The target is a MerR family transcriptional regulator from Thomasclavelia ramosa.

Target sequence: MGYTIREVSEILKIPVSTIRYYENLGLLPVIQRIEGKRVFTNENITDLKRIKKLKDMGMTLKDIKNFNQLYSKGKLSFEQKIMILDQQHTVIIEQIEELQHTLEIIETERLKYSNIINKNHTAIICS

Starting binder: SILDAIFAVDDEIDELNQILGERYGVEDPQKPETPQAKAIVRIVFALERILDELEDLQDAEKAQ

The two are predicted to dock like this:
Amino acid sequence: MGYTIREVSEILKIPVSTIRYYENLGLLPVIQRIEGKRVFTNENITDLKRIKKLKDMGMTLKDIKNFNQLYSKGKLSFEQKIMILDQQHTVIIEQIEELQHTLEIIETERLKYSNIINKNHTAIICS
Amino acid sequence: SILDAIFAVDDEIDELNQILGERYGVEDPQKPETPQAKAIVRIVFALERILDELEDLQDAEKAQ
């Protein structure tokens, strides 16, 4: 069973140009072609999901490519894999803290405007 | 042939994407950062539209 690049793009919500870019940079195993068209397997879709996950965790494409090569050859120990994940966990925790702070600022601003609206509403009713 | 044109356009896209990755370090082709990378990405997107048209022509020819 195979998928066109457009179908994969719709399933994964990854632009077609980005999927082509990842393939052209060697981040994917060999993609089968039938009459010039790329035919993606379920394994290729799993590979793309993994690339997206690693990218979302903050890895560069160069690092993902190196990781894939070492992983497929069994060269990363479990300790090294855990170390990489711990580093990304720390980065994500720091980003969460930054977003929480930004959210507090937004809520404070929203309350200011809500109070102004309520004050004006009360003034209209009383006048 | 249509197939030959498909392979030629696809090879050009591959070449330009390798330049974007190796020379310009583009992490996301939707967001190139330098004027040079933006210019190359515009060419890649134009070639991708041509590739889509060629693939549609191939599909229409096979349906006949």
């Amino acid at each position: 069973m195979g998928y066109t690049i457009r179908e994969v793009s719709e399933i994964l919500k990854i632009p077609v140009s980005t999927i082509r870019y990842y393939e052209n940079l060697g981040l994917l195993p060999v993609i089968q072609r039938i009459e010039g068209k790329r035919v993606f397997t379920n394994e290729n879709i799993t590979d793309l999901k993994r690339i997206k996950k690693l990218k979302d965790m903050g890895m560069t494409l160069k690092d993902i490519k190196n990781f894939n090569q070492l992983y497929s050859k069994g060269k990363l120990s479990f300790e090294q894999k855990i170390m990489i994940l711990d580093q990304q966990h720390t980065v994500i925790i720091e980003q969460i803290e930054e977003l929480q702070h930004t959210l507090e600022i937004i809520e404070t601003e929203r309350l200011k405007y809500s109070n102004i609206i309520n004050k004006n509403h009360t003034a209209i009713i009383c006048s | 042939s249509i197939l030959d044109a498909i392979f030629a356009v696809d090879d050009e896209i591959d070449e330009l994407n390798q330049i974007l990755g190796e020379r310009y370090g583009v992490e996301d082709p939707q967001k190139p950062e330098t004027p040079q990378a933006k210019a190359i990405v515009r060419i890649v997107f134009a070639l991708e539209r041509i590739l889509d048209e060629l693939e549609d022509l191939q599909d229409a020819e096979k349906a006949q």

All structures and binding outcomes described here were computed, not measured.

The first trial, L3Y/D59Y, was predicted to destabilize the complex severely relative to the starting design, the initial running best. On the binder's first helix, Leu3 had rested against target Glu35, and on the second, Asp59 had formed a salt bridge with target Lys37. The variant could not be placed reliably, so its contacts were unknown, but tyrosine adds bulk at both sites and cannot supply the lost charge.

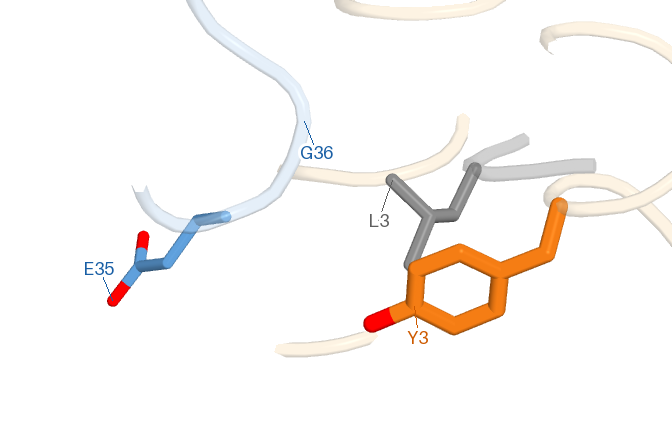
L3Y near target Glu35 and Gly36, with the old side chain gray, the new one orange and target residues blue. Each close-up shows one of several predicted models, with close polar atoms joined by dashes; the description keeps to bonds found in a majority of the models.

I13E/D59P was computed to be highly unfavorable. Binder Ile13 had only grazed target Arg20 and Asn24. Proline at 59 removed the charge facing target Lys37 and, lacking a backbone amide hydrogen, may also have disturbed the second helix. No dependable binding mode emerged.

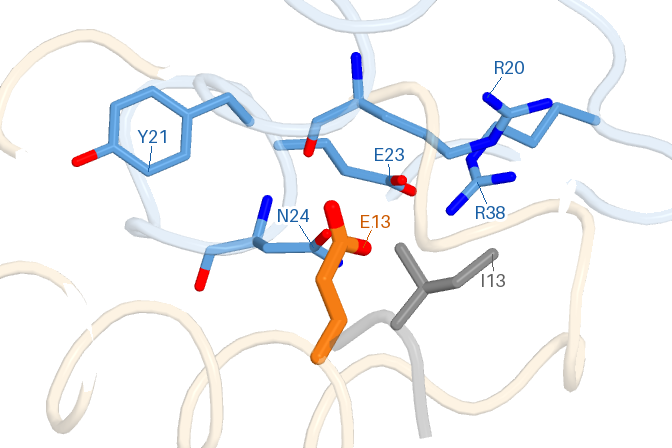
I13E near target Arg20 and Asn24, overlaid on the earlier pose.

A large destabilization was predicted for L3I/E48K, whose placement was uncertain. Isoleucine kept the hydrophobic character of binder Leu3. Lysine, however, reversed the charge of Glu48, a second-helix residue that had lain against target Ser17 and Arg20 and formed a salt bridge with the arginine. Repulsion was a plausible cause, though not an isolated one.

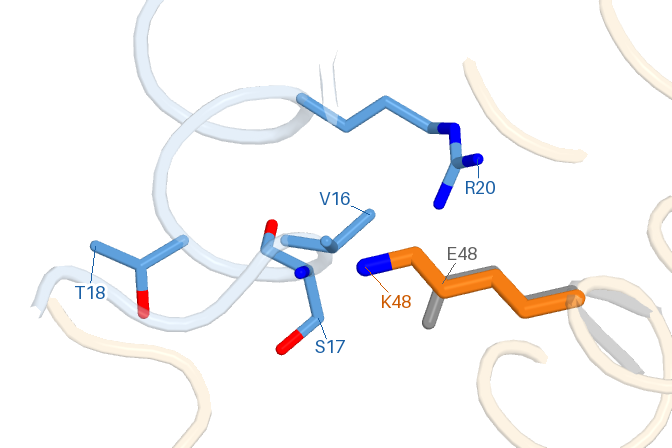
E48K near target Ser17 and Arg20, overlaid on the earlier pose.

Q30H/E48W came out as strongly unfavorable in the calculation, with no trustworthy pose. Gln30, in the binder's loop, had touched target Pro15 and hydrogen-bonded to Ser17. Histidine might have preserved such a bond, but tryptophan at 48 offered target Arg20 a bulky neutral ring in place of a carboxylate.

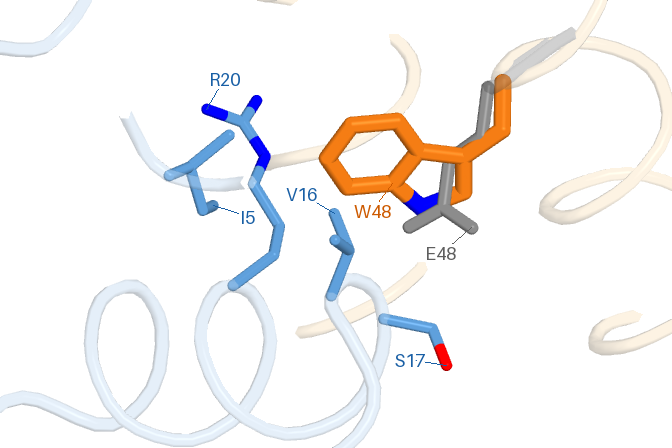
E48W beside target Ser17 and Arg20.

The pair I13V/V26S was predicted to destabilize the complex greatly. Valine shortened the binder's marginal Ile13, while loop residue Val26 had both nestled against target Tyr21 and hydrogen-bonded to it through the backbone. The new contacts were unresolved, but a small, polar serine would be expected to cover that ring poorly.

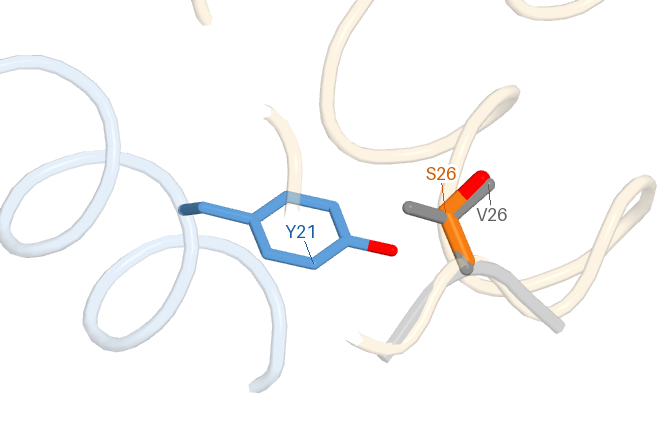
V26S beside target Tyr21.

For D10Q/F45E, the computed effect was very unfavorable, and the binder found no convincing position. Asp10, on its first helix, had formed salt bridges with target Arg33 and Arg38, and Phe45, on its second, had leaned on target Ser17. The substitutions neutralized the former and turned the latter from hydrophobic to charged.

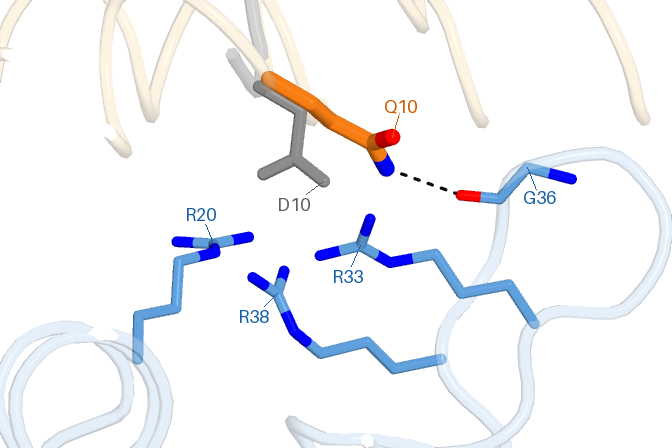
D10Q near target Arg33 and Arg38.

D10N/F45Q was computed to be about neutral, and the running best stayed. Binder Asn10 gave up the salt bridges but hydrogen-bonded to target Arg38, while Gln45 made no lasting contact. Neither the charge at 10 nor the ring at 45 therefore seemed indispensable. Asparagine may have been tolerated because it retains the length and shape of aspartate.

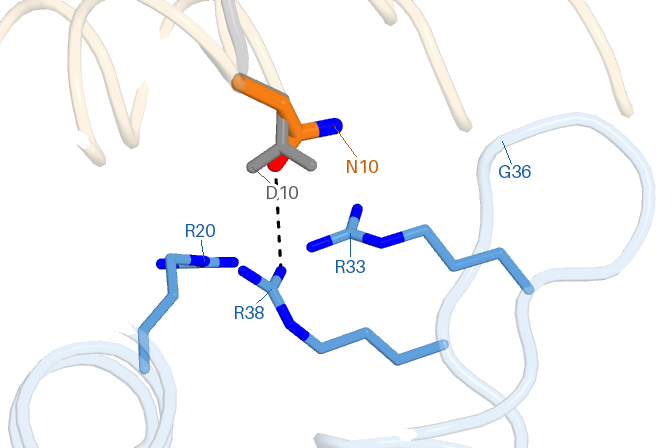
D10N near target Arg33 and Arg38.

With D28E/E55R, the complex was predicted to be much less stable, and its arrangement was uncertain. The binder's loop residue Asp28 had hardly reached target Thr18, whereas Glu55, on the second helix, had lain along target Lys37. Arginine there would bring positive charge to an already basic stretch of the target.

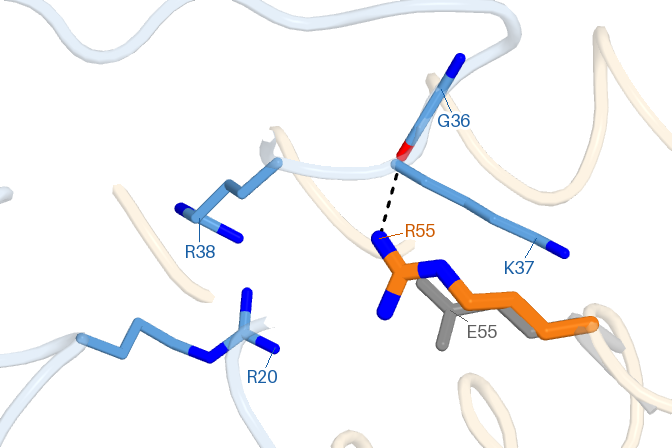
E55R near target Lys37 and Arg38.

V26I/E55M was computed to be unfavorable. Binder Ile26 kept the packing and backbone hydrogen bond with target Tyr21, and Met55 still met target Lys37. Elsewhere, hydrogen bonds disappeared between binder Asn17 and target Asn24, and between binder Gln58 and the backbone of target Glu35. The substitutions may have shifted the fit while preserving their own contacts.

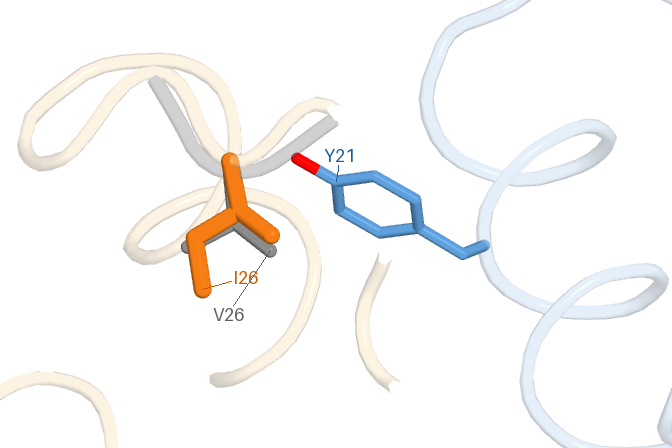
V26I beside target Tyr21, with the old binder overlaid on the new pose.

The prediction for V26F/D56W was a marked destabilization, without a credible pose. Binder Asp56, on the second helix, had had no persistent partner on the target, and phenylalanine may have been too large for Val26's place against target Tyr21. Together with the serine and isoleucine variants, this suggested a close size requirement at 26, although each had carried another substitution.

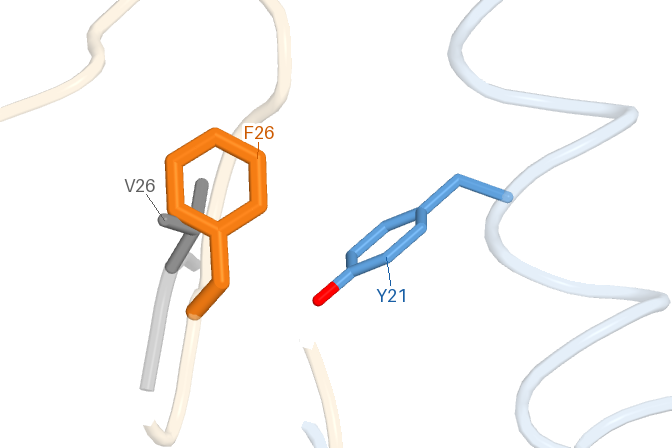
V26F beside target Tyr21.

D10Q/E55N proved highly unfavorable in the computation and could not be positioned with confidence. It removed binder carboxylates facing target Arg33, Arg38 and Lys37. Since Asn10 had been tolerated, lost charge at 10 was an incomplete explanation, and glutamine's extra length or the change at 55 may have mattered.

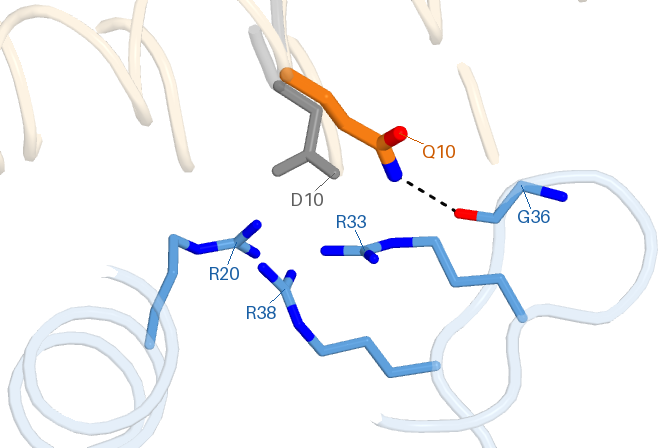
D10Q near target Arg33 and Arg38.

N17D/D28K was predicted to destabilize the complex sharply, leaving the binding mode unclear. Binder Asn17, on the first helix, had sat against target Tyr21 and Asn24 and hydrogen-bonded to the latter. Aspartate has the same shape but is charged and lacks the amide donor. Lys28 also reversed a loop charge near target Thr18, so either substitution could have been responsible.

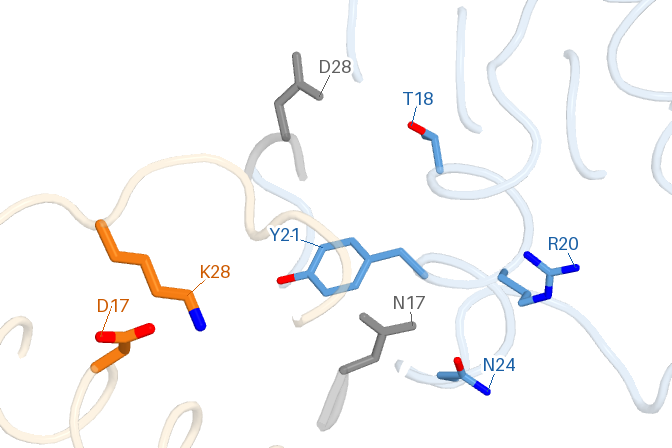
N17D and D28K near target Thr18, Tyr21 and Asn24, overlaid on the earlier pose.

P29I/Q30F was predicted to stabilize the complex and became the running best. In the binder's loop, Pro29 had contacted target Thr18 and Tyr21, whereas Ile29 lay against Ser17 and Tyr21. Phe30 covered target Pro15 and Ser17, giving up the glutamine's hydrogen bond to Ser17, and binder Glu48 gained a hydrogen bond to that serine. The larger hydrophobic side chains probably buried this patch better, though their contributions could not be separated.

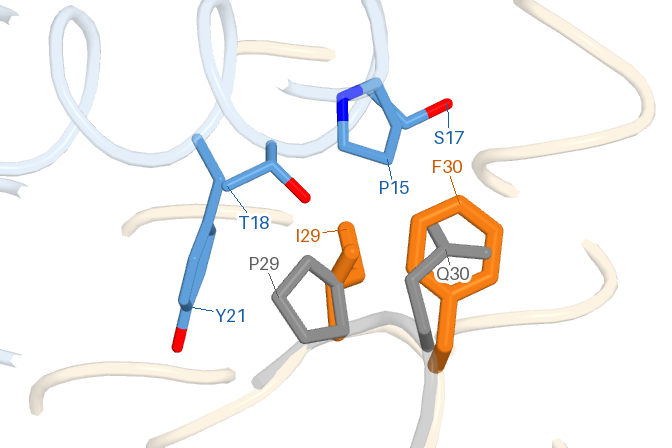
P29I and Q30F near target Pro15, Ser17, Thr18 and Tyr21.

Against this new running best, E48M/Q58R was computed to be very unfavorable and gave no reliable pose. Methionine could not reproduce binder Glu48's salt bridge with target Arg20. Arginine replaced Gln58, which had hydrogen-bonded to the backbone of target Glu35, and added positive charge near that basic loop.

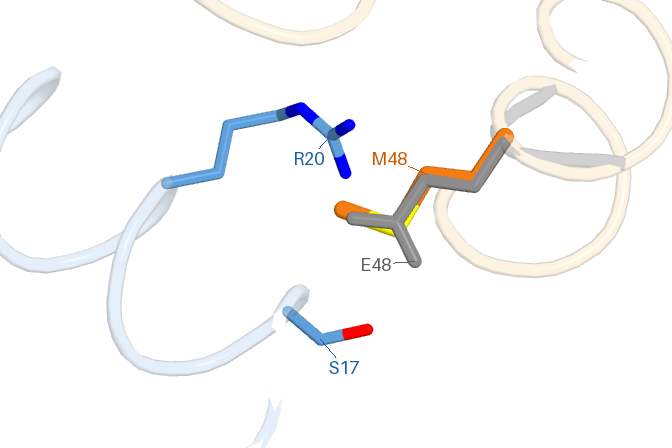
E48M near target Ser17 and Arg20, overlaid on the earlier pose.

E12A/D14G was computed to be favorable, and both first-helix substitutions were carried into the running best. Binder position 12 had no stable target contact before or after. Asp14 had touched and hydrogen-bonded to target Asn24, which Gly14 only brushed. Binder Gln18 now hydrogen-bonded to the backbone of Asn24, and binder Asp52 added a salt bridge with target Arg20 to its existing one with Arg6. Removing the side chain at 14 may have let the binder settle differently, but alanine's preference for helices could also have helped at 12.

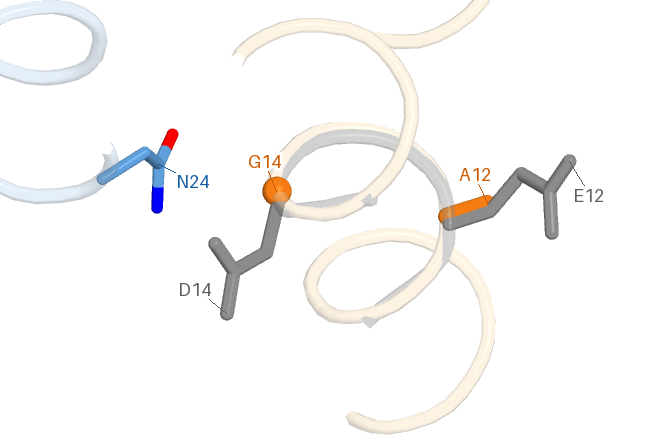
D14G and E12A, shown with target Asn24.

Q18R/E48D left the predicted stability essentially unchanged and was not retained. Binder Arg18 lost the bond to the backbone of target Asn24 and merely skimmed Asn24 and Leu25. Asp48 kept the hydrogen bond to target Ser17 and the salt bridge with Arg20, though its packing there was lost, as was that of binder Phe30 against Ser17. Set beside the lysine, tryptophan and methionine variants, this suggested that charge mattered more than length at 48.

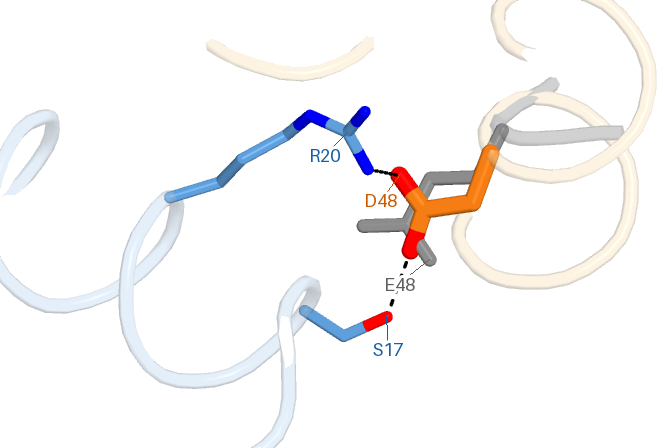
E48D beside target Ser17 and Arg20.

Destabilization was predicted for F30K/L51M. Where binder Phe30 had covered target Pro15 and Ser17, lysine made only glancing contact with Ser17 and Thr18. Met51, on the second helix, remained as distant from target Arg20 as leucine had been. Binder Glu48 lost its hydrogen bond to Ser17, and Asp52 its salt bridge with Arg20. Loss of the aromatic cover seemed the likelier cause.

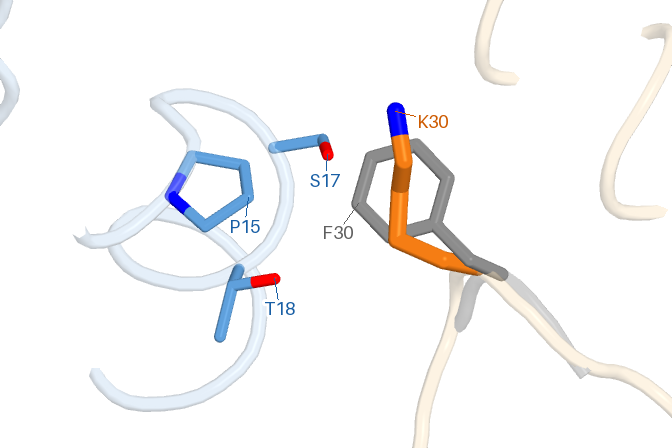
F30K near target Pro15, Ser17 and Thr18.

The calculation found F7Y/E27R unfavorable. Tyr7, on the binder's first helix, rested on target Gly36 as phenylalanine had. Loop residue Glu27 had formed a salt bridge with target Lys55, contacted Thr60 and Leu61, and hydrogen-bonded to the Leu61 backbone. Arg27 instead bonded to the backbones of target Lys55 and Met59 and lay against Lys55, bringing like charges together. Binder Asp52 also lost its bridge to target Arg20. The new hydrogen bonds apparently did not make up for the charge reversal.

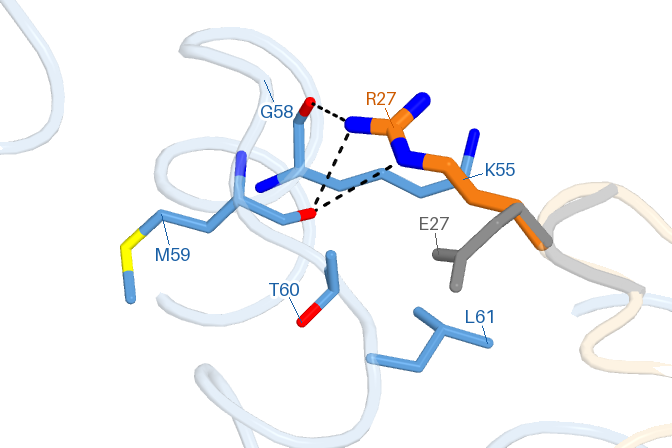
E27R near target Lys55, Met59, Thr60 and Leu61.

F45N/D59E was predicted to destabilize the complex. Binder Glu59 preserved the salt bridge with target Lys37, and Asn45 lost what had become a faint contact with target Ser17. Packing also vanished between binder Ile6 and target Gly36, binder Val26 and target Tyr21, and binder Phe30 and target Ser17. The local contacts did not explain these wider losses.

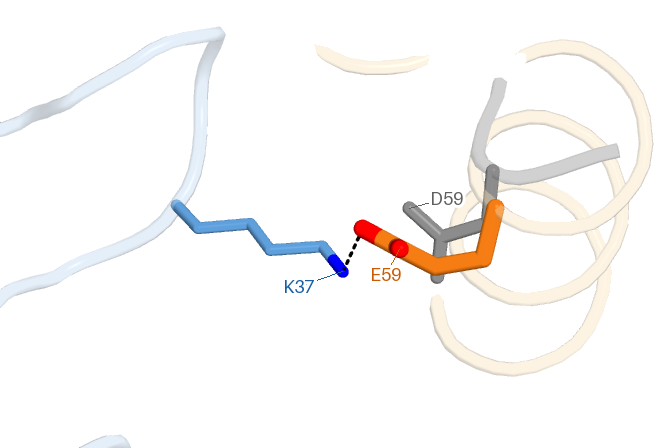
D59E beside target Lys37.

The best design overall carried E12A/D14G/P29I/Q30F. It was computed to be far more favorable than the starting binder, with a confidently predicted interface.

Final binder: SILDAIFAVDDAIGELNQILGERYGVEDIFKPETPQAKAIVRIVFALERILDELEDLQDAEKAQ

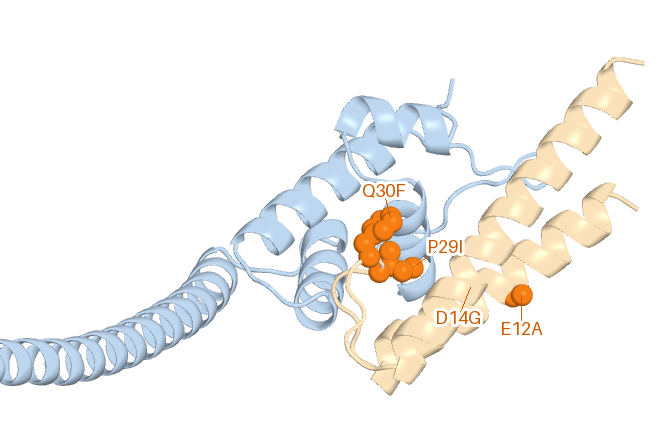
The final complex, with the target pale blue, the binder pale orange and side chains that differ from the start as orange spheres.

The predictions favored hydrophobic cover for target Pro15, Ser17 and Tyr21, supplied by binder Leu20, Val26, Ile29 and Phe30, with valine preferred at 26. Around it, they favored acids facing the target's basic residues: binder Glu27 for Lys55, glutamate or aspartate at 48 for Arg20, Asp52 for Arg6 and Arg20, and Glu55 and Asp59 for Lys37. Binder position 10, facing target Arg33 and Arg38, suited a short aspartate or asparagine. Target Asn24 was best met by the binder's amides at 17 and 18, in a design with Gly14 and Ala12, while binder Leu3, Ile6, Phe7, Gln58 and Lys62 held the target's loop at Glu35 and Gly36. Because substitutions always came in pairs, these preferences remained inferences. The predictions argued against positive charge at binder positions 27, 30, 48 and 55, loss of the acid at 48 or 59, glutamine at 10, and resizing the side chain at 26.